# A nanobody against a Post-SET domain-containing protein

The target, a Post-SET domain-containing protein from Klebsormidium nitens: MAQADGTASSYVIDWSRNEQRDPGYEGLNPDVWIAESKQFPGEKELVVKAPIPKGAVVFTGHYLRERKGTIVTADELLSWPVEKREEFMHWTVQISDFEFQAATVREDGVPEDFAAFMNHSCDPTIWFLPDDWTMVARRDLKVGDAILLDYATAANSSPIVYLSNIKDMPCLCETKRCRRLLKGTDYLKKELWDLYGAHWSPSVYQMWKRDGIAPPQGEGVEPLDA

The starting nanobody, or binder: QVQLVESGGGLVQAGGSLRLSCAASGSGFGFLTIGWYRQAPGKQRDFLAVINSRGVTYYADSVKGRFTISRDNAKNTAYLQMNSLKVEDTAVYYCAAWPASRPQRFYWGQGTQVTVSS

The two are predicted to dock like this:
């Protein structure tokens, strides 16, 4: 936990602790663990088990930057039967303006990359470093806090936009910032640019470049935390 | 995992009412978010209404005040009460379910046709 009033933080991540747990935790901060969701019983999430200060790394992004999962283009996904496409997308991240990467799923149905258990929030606890797959704490995280990402900042996940047969995706995350509808155009919204500043994934930066749009600048703001 | 079956569709005169049902099989219904969508020919599925596991609801503007979503967790069933139906409500209606924290993990029913005649 970082000290207030100008003293230097002494927080140091011992990545070697990951050698002592399931390989699925590779790249995740050693103080982050899978747990049953308190907010949504029966669902899994990633939670903090020891304090993580604002700005500390939560996920290195190595799985995404090293392209360790199965990668499929938008055109290839659209050629599949709907059921196959929807199954592939369960554990998928958009990794460019046209490519999608899914974790390999173990025999028991668990993805090999446990970062895939990061859930969506319209008022997230983590965000990307600018144009980087590295994800950091958006505020000081306390024991029991969930690791939550705004999926808009990770690019448009395909079920929200053009790869599923869905116009808009409802959200009931119940945060004060809940948008109610998640849209494929969220990366274009001024309100989100103000909220997140430059903290968006490389895929969104590629989408802005494709669209001829200058990326938002700035530091963004901290979560409201009701 | 979860299988969904819609029922209650049919032909109705404008101004009339229908109640659609979405029966779920499998465990965990009480923890899922349930939504209703509709699809006119050649279009994407349009969001209509959603209800989470705690009963919080949200409606598309086009149906607010006319449609009501509800759920009965004891019966593993969700409902869409549709009142004051218009010809433009004609579509195939789909029930969907998903974990609230992961809005892209949808399970879909087969759809039920609703036709509103003038």
């Amino acid at each position: 936990m970082a000290q207030a009033d100008g003293t230097a933080s002494s927080y140091v991540i011992d990545w070697s602790r990951n050698e002592q747990r399931d390989p699925g935790y590779e790249g995740l901060n050693p103080d982050v663990w899978i747990a049953e969701s308190k907010q949504f019983p029966g669902e899994k999430e990633l939670v903090v088990k020891a304090p993580i200060p604002k700005g500390a790394v939560v996920f290195t992004g190595h799985y995404l930057r090293e392209r360790k999962g199965t990668i499929v283009t938008a055109d290839e996904l659209l050629s599949w039967p709907v059921e196959k496409r929807e199954e592939f997308m369960h554990w998928t991240v958009q990794i460019s303006d046209f490519e999608f990467q899914a974790a390999t799923v173990r025999e028991d149905g668990v993805p090999e990359d446990f970062a895939a258990f990061m859930n969506h929030s319209c008022d997230p606890t983590i965000w990307f470093l600018p144009d980087d797959w590295t994800m950091v704490a958006r505020r000081d995280l306390k024991v029991g806090d969930a690791i939550l990402l705004d999926y808009a900042t990770a690019a448009n996940s395909s079920p929200i936009v053009y790869l599923s047969n869905i116009k808009d995706m409802p959200c009931l995350c119940e945060t004060k910032r809940c948008r109610r509808l998640l849209k494929g155009t969220d990366y274009l919204k001024k309100e989100l640019w103000d909220l997140y500043g430059a903290h968006w994934s490389p895929s969104v930066y590629q989408m802005w470049k494709r669209d001829g749009i200058a990326p938002p600048q700035g530091e963004g703001v901290e979560p409201l935390d009701a | 995992q979860v299988q969904l079956v819609e029922s209650g569709g049919g032909l109705v005169q404008a101004g009339g009412s229908l109640r659609l049902s979405c029966a779920a099989s499998g465990s965990g219904f009480g923890f899922l978010t349930i939504g209703w969508y509709r699809q006119a020919p050649g279009k994407q599925r349009d969001f209509l209404a959603v209800i989470n596991s705690r009963g919080v609801t949200y409606y598309a503007d086009s149906v607010k005040g006319r449609f009501t979503i509800s759920r009965d967790n004891a019966k593993n069933t969700a409902y869409l009460q549709m009142n004051s139906l218009k010809v433009e409500d004609t579509a195939v209606y789909y029930c969907a379910a998903w974990p609230a924290s992961r809005p892209q993990r949808f399970y879909w029913g087969q759809g039920t046709q609703v036709t509103v005649s003038s």

Residues are numbered sequentially along each chain, without an antibody numbering scheme. All structures and outcomes here come from computation, and none from experiment.

The site spans the target's F40–E43 loop, helical residues including H90, W91 and Y151, the M118–H120 loop, and loop residues between N165 and L182. The binder's CDR3 reaches across most of these, with CDR1 beside target P41 and CDR2 by target L172 and R180. Its framework lies along target I166–P170. Each variant is compared with the template, the best design up to that point.

## The middle of CDR3

What happens when the binder takes the mutation P103I? Predicted affinity is about unchanged. Proline rests against target H120, Y151, M169 and L182, and isoleucine keeps all but L182. Another aliphatic side chain apparently suits this largely nonpolar pocket, but the template stays as it is.

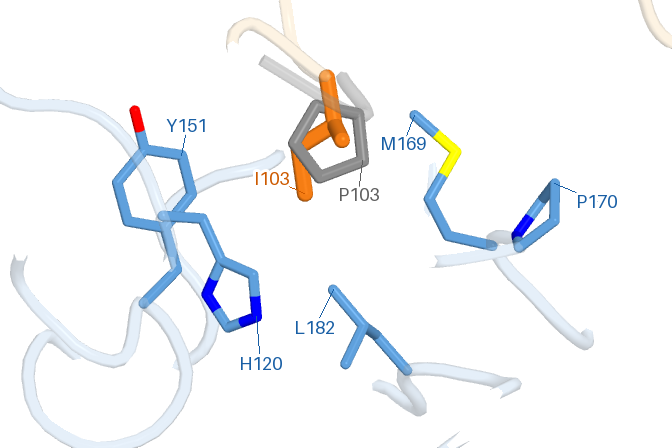
P103I near target H120, Y151, M169 and L182, with the old side chain gray, the new one orange and target residues blue. Here and below, any dashes link polar atoms that lie close in one sampled model; the text follows the consensus of the predictions, so the two can differ.

How does Q104F, next door, compare? It is predicted to bind more tightly and becomes the template. Glutamine touches only target Y151, whereas phenylalanine also reaches N156, I160 and M169, and binder W98 picks up M169 too. The ring probably covers greasy surface that a polar amide uses poorly.

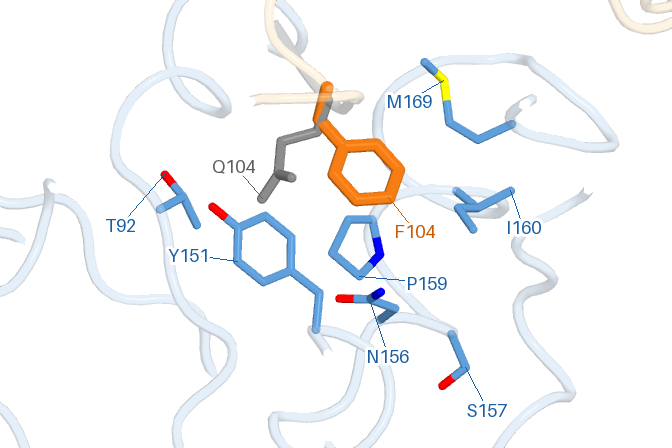
Q104F among target Y151, N156, I160 and M169.

What does a ring do at another CDR3 position, in S101F? Predicted affinity falls, and the mutation is dropped. Phenylalanine adds contacts with target Q39 and C173 and keeps the backbone hydrogen bond to H120, but serine's hydrogen bond to E43 is gone. This partly polar spot may accommodate bulk badly, even when that bulk touches more of the target.

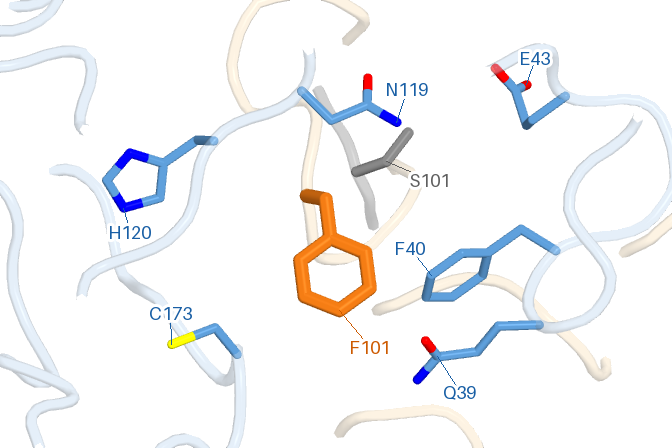
S101F with target Q39, F40, E43, N119, H120 and C173.

## CDR2 and the flanks of CDR3

What is the effect of Y58Q in CDR2? The prediction barely moves, so Y58 stays. Tyrosine lies against target R180 and L181. Glutamine gives up L181 but hydrogen-bonds to the backbone of R180, which may be an even trade.

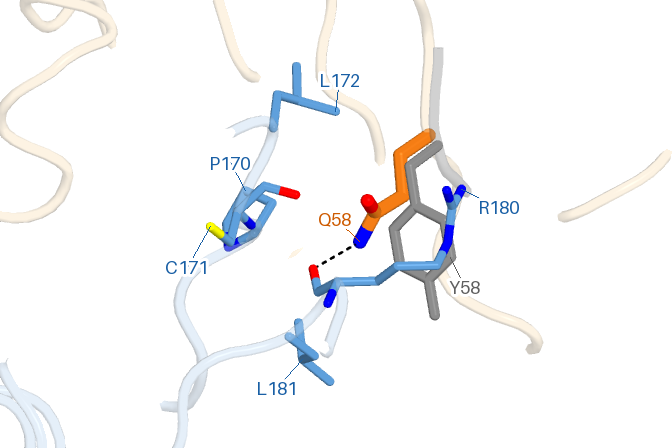
Y58Q beside target R180 and L181.

How does the CDR3 combination W98F/P99K/P103T fare? It comes out far behind in the prediction and is discarded. F98 keeps the contacts with target M169 and P170, and K99 gains a salt bridge to target E43. T103, however, leaves proline's pocket and touches only target W91, while binder S101 loses its backbone bond to target H120. Removing two prolines may reshape the loop, though no single mutation can be blamed.

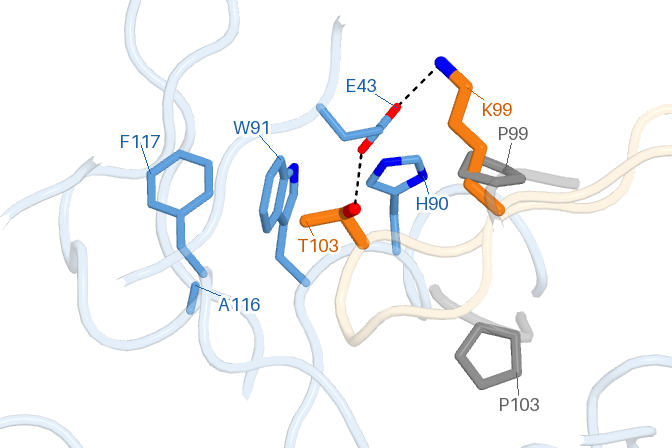
P103T and P99K near target E43, H90 and W91, with the old binder laid onto the new pose.

What about one extra carbon in CDR2, through V56I? The predicted effect is neutral, and valine remains. Valine only grazes target L172, while isoleucine leans on E174. A hydrocarbon probably gains little from meeting a charged residue.

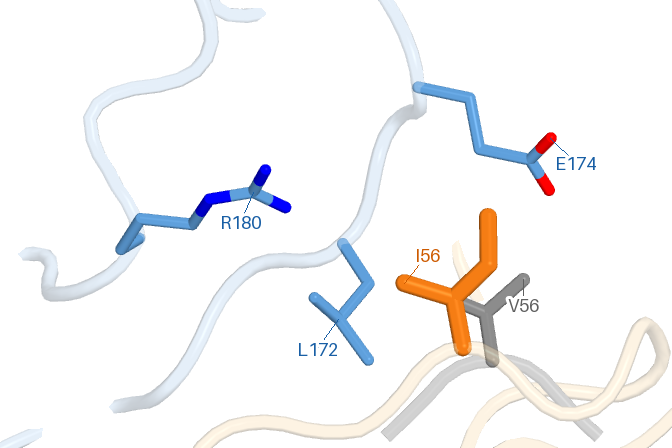
V56I near target L172, E174 and R180.

What follows from F106S, late in CDR3? It performs on a par with the template in silico and is not kept. Phenylalanine sits on target I166 and M169, but serine merely brushes H90 and M169. Meanwhile binder F104 trades target N156 for S157 and L182, and binder Y107 reaches target H90. These adjustments may offset the missing ring.

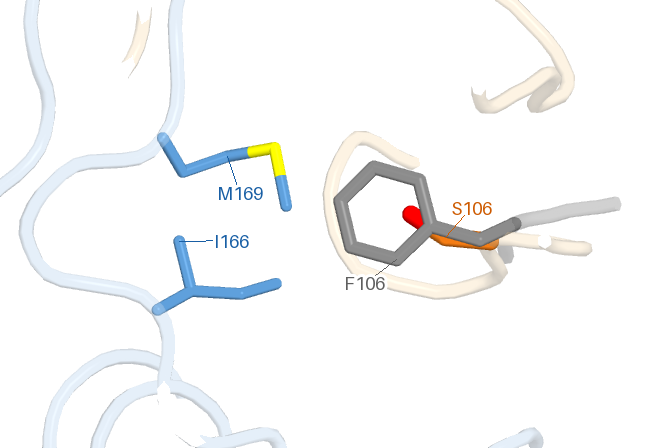
F106S beside target I166 and M169.

## Around CDR1 and CDR2

How does F31H in CDR1 turn out? Predicted affinity holds level, leaving the template unchanged. Both rings rest on target P41, so this contact seems to accept a more polar ring as readily as a nonpolar one.

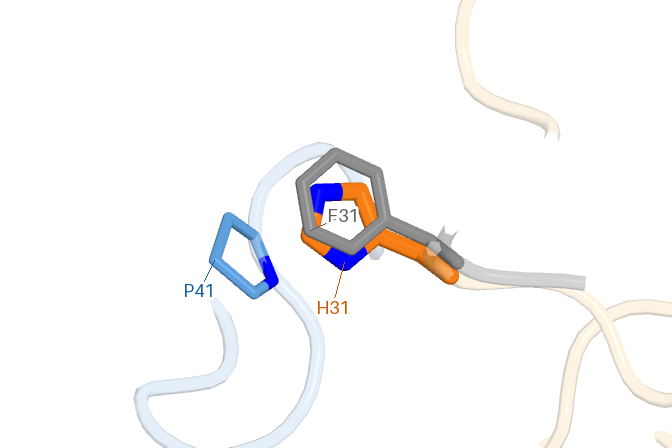
F31H against target P41.

What does N52H do in CDR2? The prediction shows no clear difference, and N52 is retained. Histidine keeps the contact with target L172 and adds F40, but loses asparagine's hydrogen bond to E174. Binder R102 also sheds hydrogen bonds to the target while binder R45 gains a salt bridge with target E86, so gains and losses plausibly cancel.

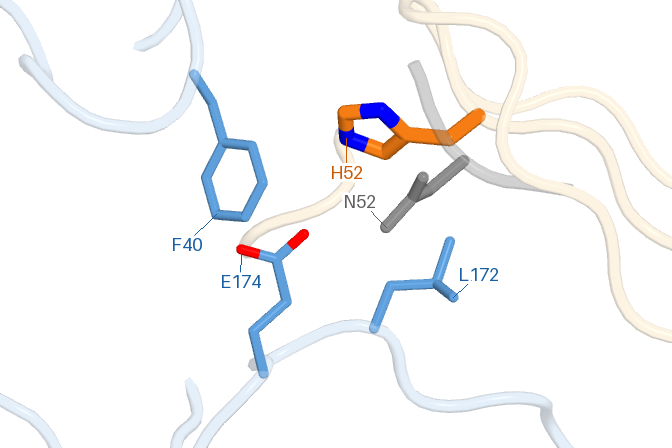
N52H with target F40, L172 and E174.

Where does F31L/A100L/P103Y, spanning CDR1 and CDR3, land? Predicted affinity falls sharply, and none of the three is kept. L31 still touches target P41. L100 gains target L172 but loses the backbone hydrogen bond to E43, and Y103 holds only Y151 and M169 of the original pocket. The bond from binder S101 to target H120 disappears again. Larger side chains may push CDR3 out of position, but their separate effects are unknown.

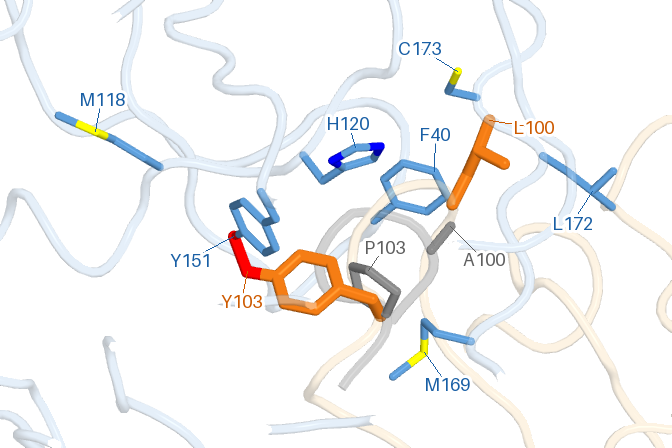
P103Y and A100L among target F40, H120, Y151, M169 and L172.

And F31E/Y58S/S101K, with a mutation in each CDR? This variant is predicted to bind more weakly and is set aside. E31 touches target P41 and G42, S58 retains just a faint contact with target R180, and K101 exchanges the hydrogen bond to target E43 for a salt bridge to E45. Bulk at 101 would be a cause consistent with S101F, but lost packing at 58 or the new charge at 31 could also contribute.

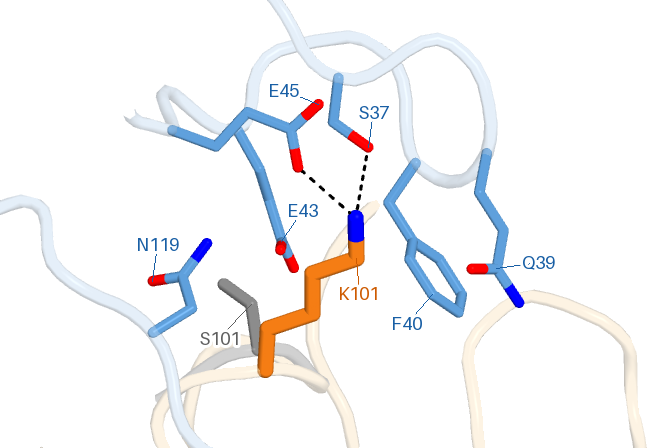
S101K near target F40, E43, E45 and N119.

What does R54K change in CDR2? Predicted affinity stays about the same, and so does the template. Lysine forms the salt bridge to target E174 just as arginine does. The two are evidently interchangeable in the model, which leaves open how much the bridge itself is worth.

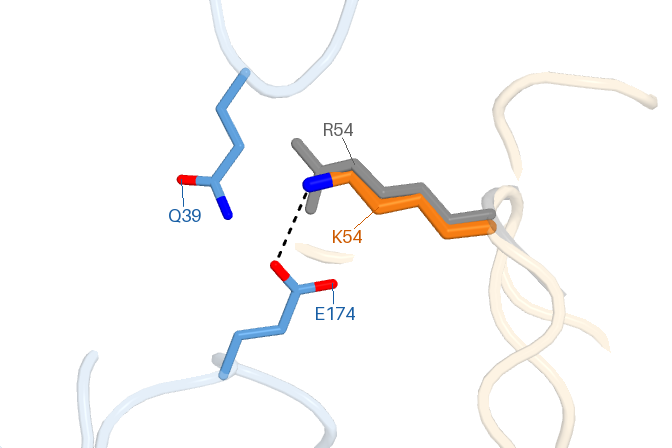
R54K with target Q39 and E174.

## CDR3 and its neighbours

How does the CDR3 pocket respond to P103K? The predicted effect is negative, so proline stays. Of proline's partners on the target, lysine keeps only Y151, and the backbone bond from binder S101 to target H120 is lost. Since isoleucine is tolerated, losing the proline ring is unlikely to be the whole cause. A long, charged side chain probably fits this nonpolar pocket poorly.

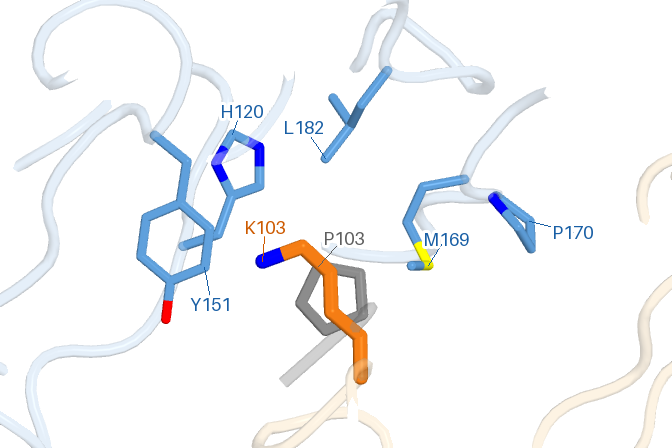
P103K near target H120, Y151, M169 and L182.

What comes of F106L? It outperforms the template in silico and replaces it. Leucine keeps target M169 and lets go of I166. Nearby, binder F104 gains target S157, binder Y107 gains target H90, and binder W108 hydrogen-bonds to target E86. Leucine may give its neighbours room while preserving packing that serine cannot. Each of these gains also appears in a neutral variant, however, so the contacts explain the result only partly.

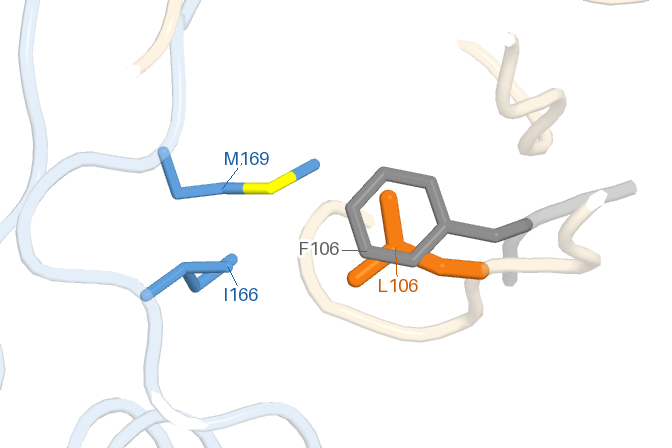
F106L beside target I166 and M169.

How does F31W/A100I/L106M compare with this template? It is predicted to bind much more weakly and is dropped. W31 keeps target P41 but loses G42, while I100 and M106 meet the same target residues as their predecessors. The binder also loses the Y107 contact with target H90, the W108 bond to E86 and the R102 bond to M118. Crowding is possible, but these modest changes do not clearly account for so large a fall.

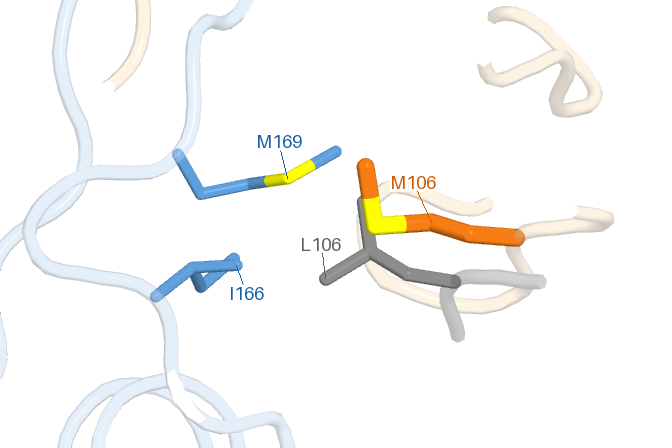
L106M beside target I166 and M169.

What is the result of R102L in CDR3? The variant comes out behind in the prediction, and arginine stays. Arginine lies against target W91 and hydrogen-bonds to Y151 and the backbones of A116 and M118. Leucine only touches target N119, and binder Y37 loses its bond to target D168. The site may prefer a long, polar side chain to a shorter hydrocarbon.

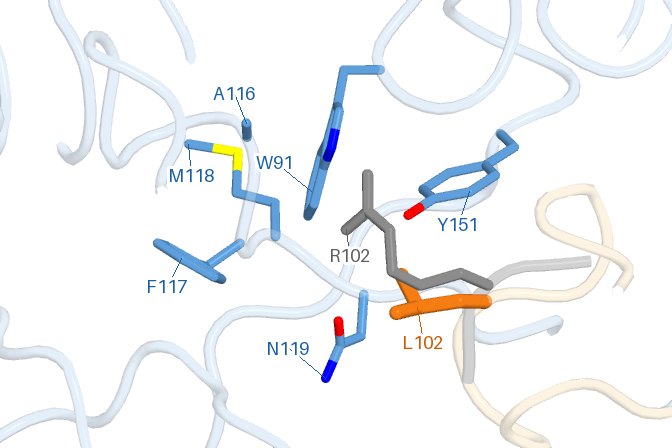
R102L among target W91, A116, M118, N119 and Y151.

What does T33A/R54P/S101G do across the three CDRs? Predicted affinity rises, and all three mutations enter the template. A33 grazes target L172, where threonine has no lasting contact, and P54 abandons the salt bridge to target E174. G101 loses serine's side-chain contacts but keeps the backbone bonds to target E43 and H120. Binder A100 gains target L172, and binder R105 bonds to the backbones of target M89 and T92.

Smaller side chains may let the loops settle closer, though no mutation is tested alone. Binder R102 loses its bonds to target A116 and M118 here too, so those bonds are probably not the whole explanation for R102L.

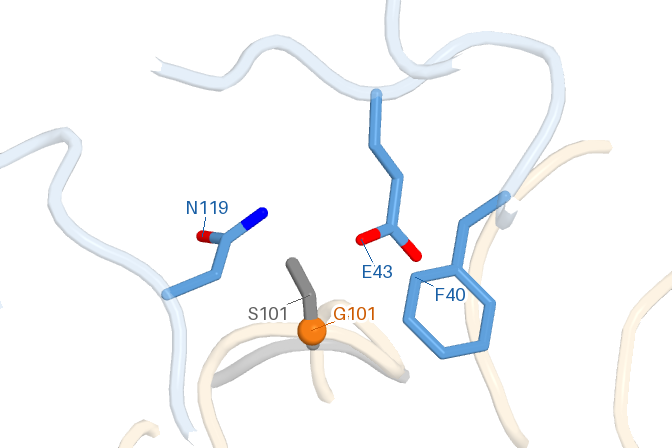
S101G near target F40, E43 and N119.

## The whole interface

The best design carries T33A/R54P/S101G/Q104F/F106L. It is predicted to bind far more tightly than the starting nanobody, with a confidently modelled interface.

Its sequence: QVQLVESGGGLVQAGGSLRLSCAASGSGFGFLAIGWYRQAPGKQRDFLAVINSPGVTYYADSVKGRFTISRDNAKNTAYLQMNSLKVEDTAVYYCAAWPAGRPFRLYWGQGTQVTVSS

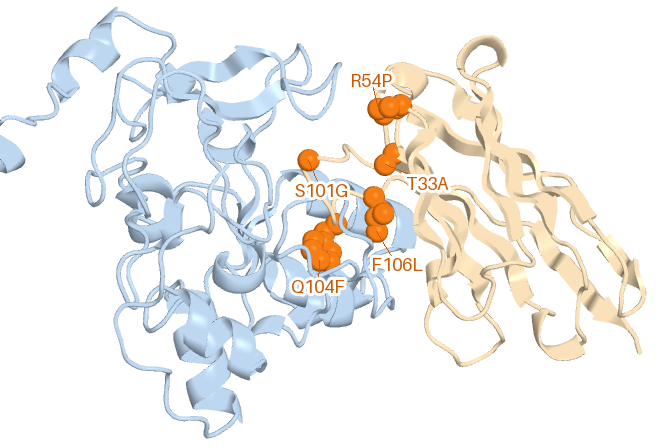
The final complex, with the target pale blue, the binder pale orange and side chains that differ from the start as orange spheres.

The predictions favor a CDR3 that covers the nonpolar surface around target M169: proline or isoleucine at binder position 103, phenylalanine at 104 and leucine at 106. They favor a small residue at 101, with its backbone bonded to target E43 and H120, and arginine over leucine at 102. Alanine is the safer choice at 100, although larger residues appear only in combinations. Binder Y37, R45, F47 and W108 support the interface along target E86, N165–P170 and L181, but their importance is untested.

Binder positions 31, 52, 54, 56 and 58 tolerate the single substitutions tried, and the best design does without the salt bridge to target E174. The predictions argue against bulk at 101, lysine at 103, and combinations that draw CDR3 away from target H120. In the variants that add a salt bridge at 99 or 101, it is not enough to prevent a fall in predicted affinity.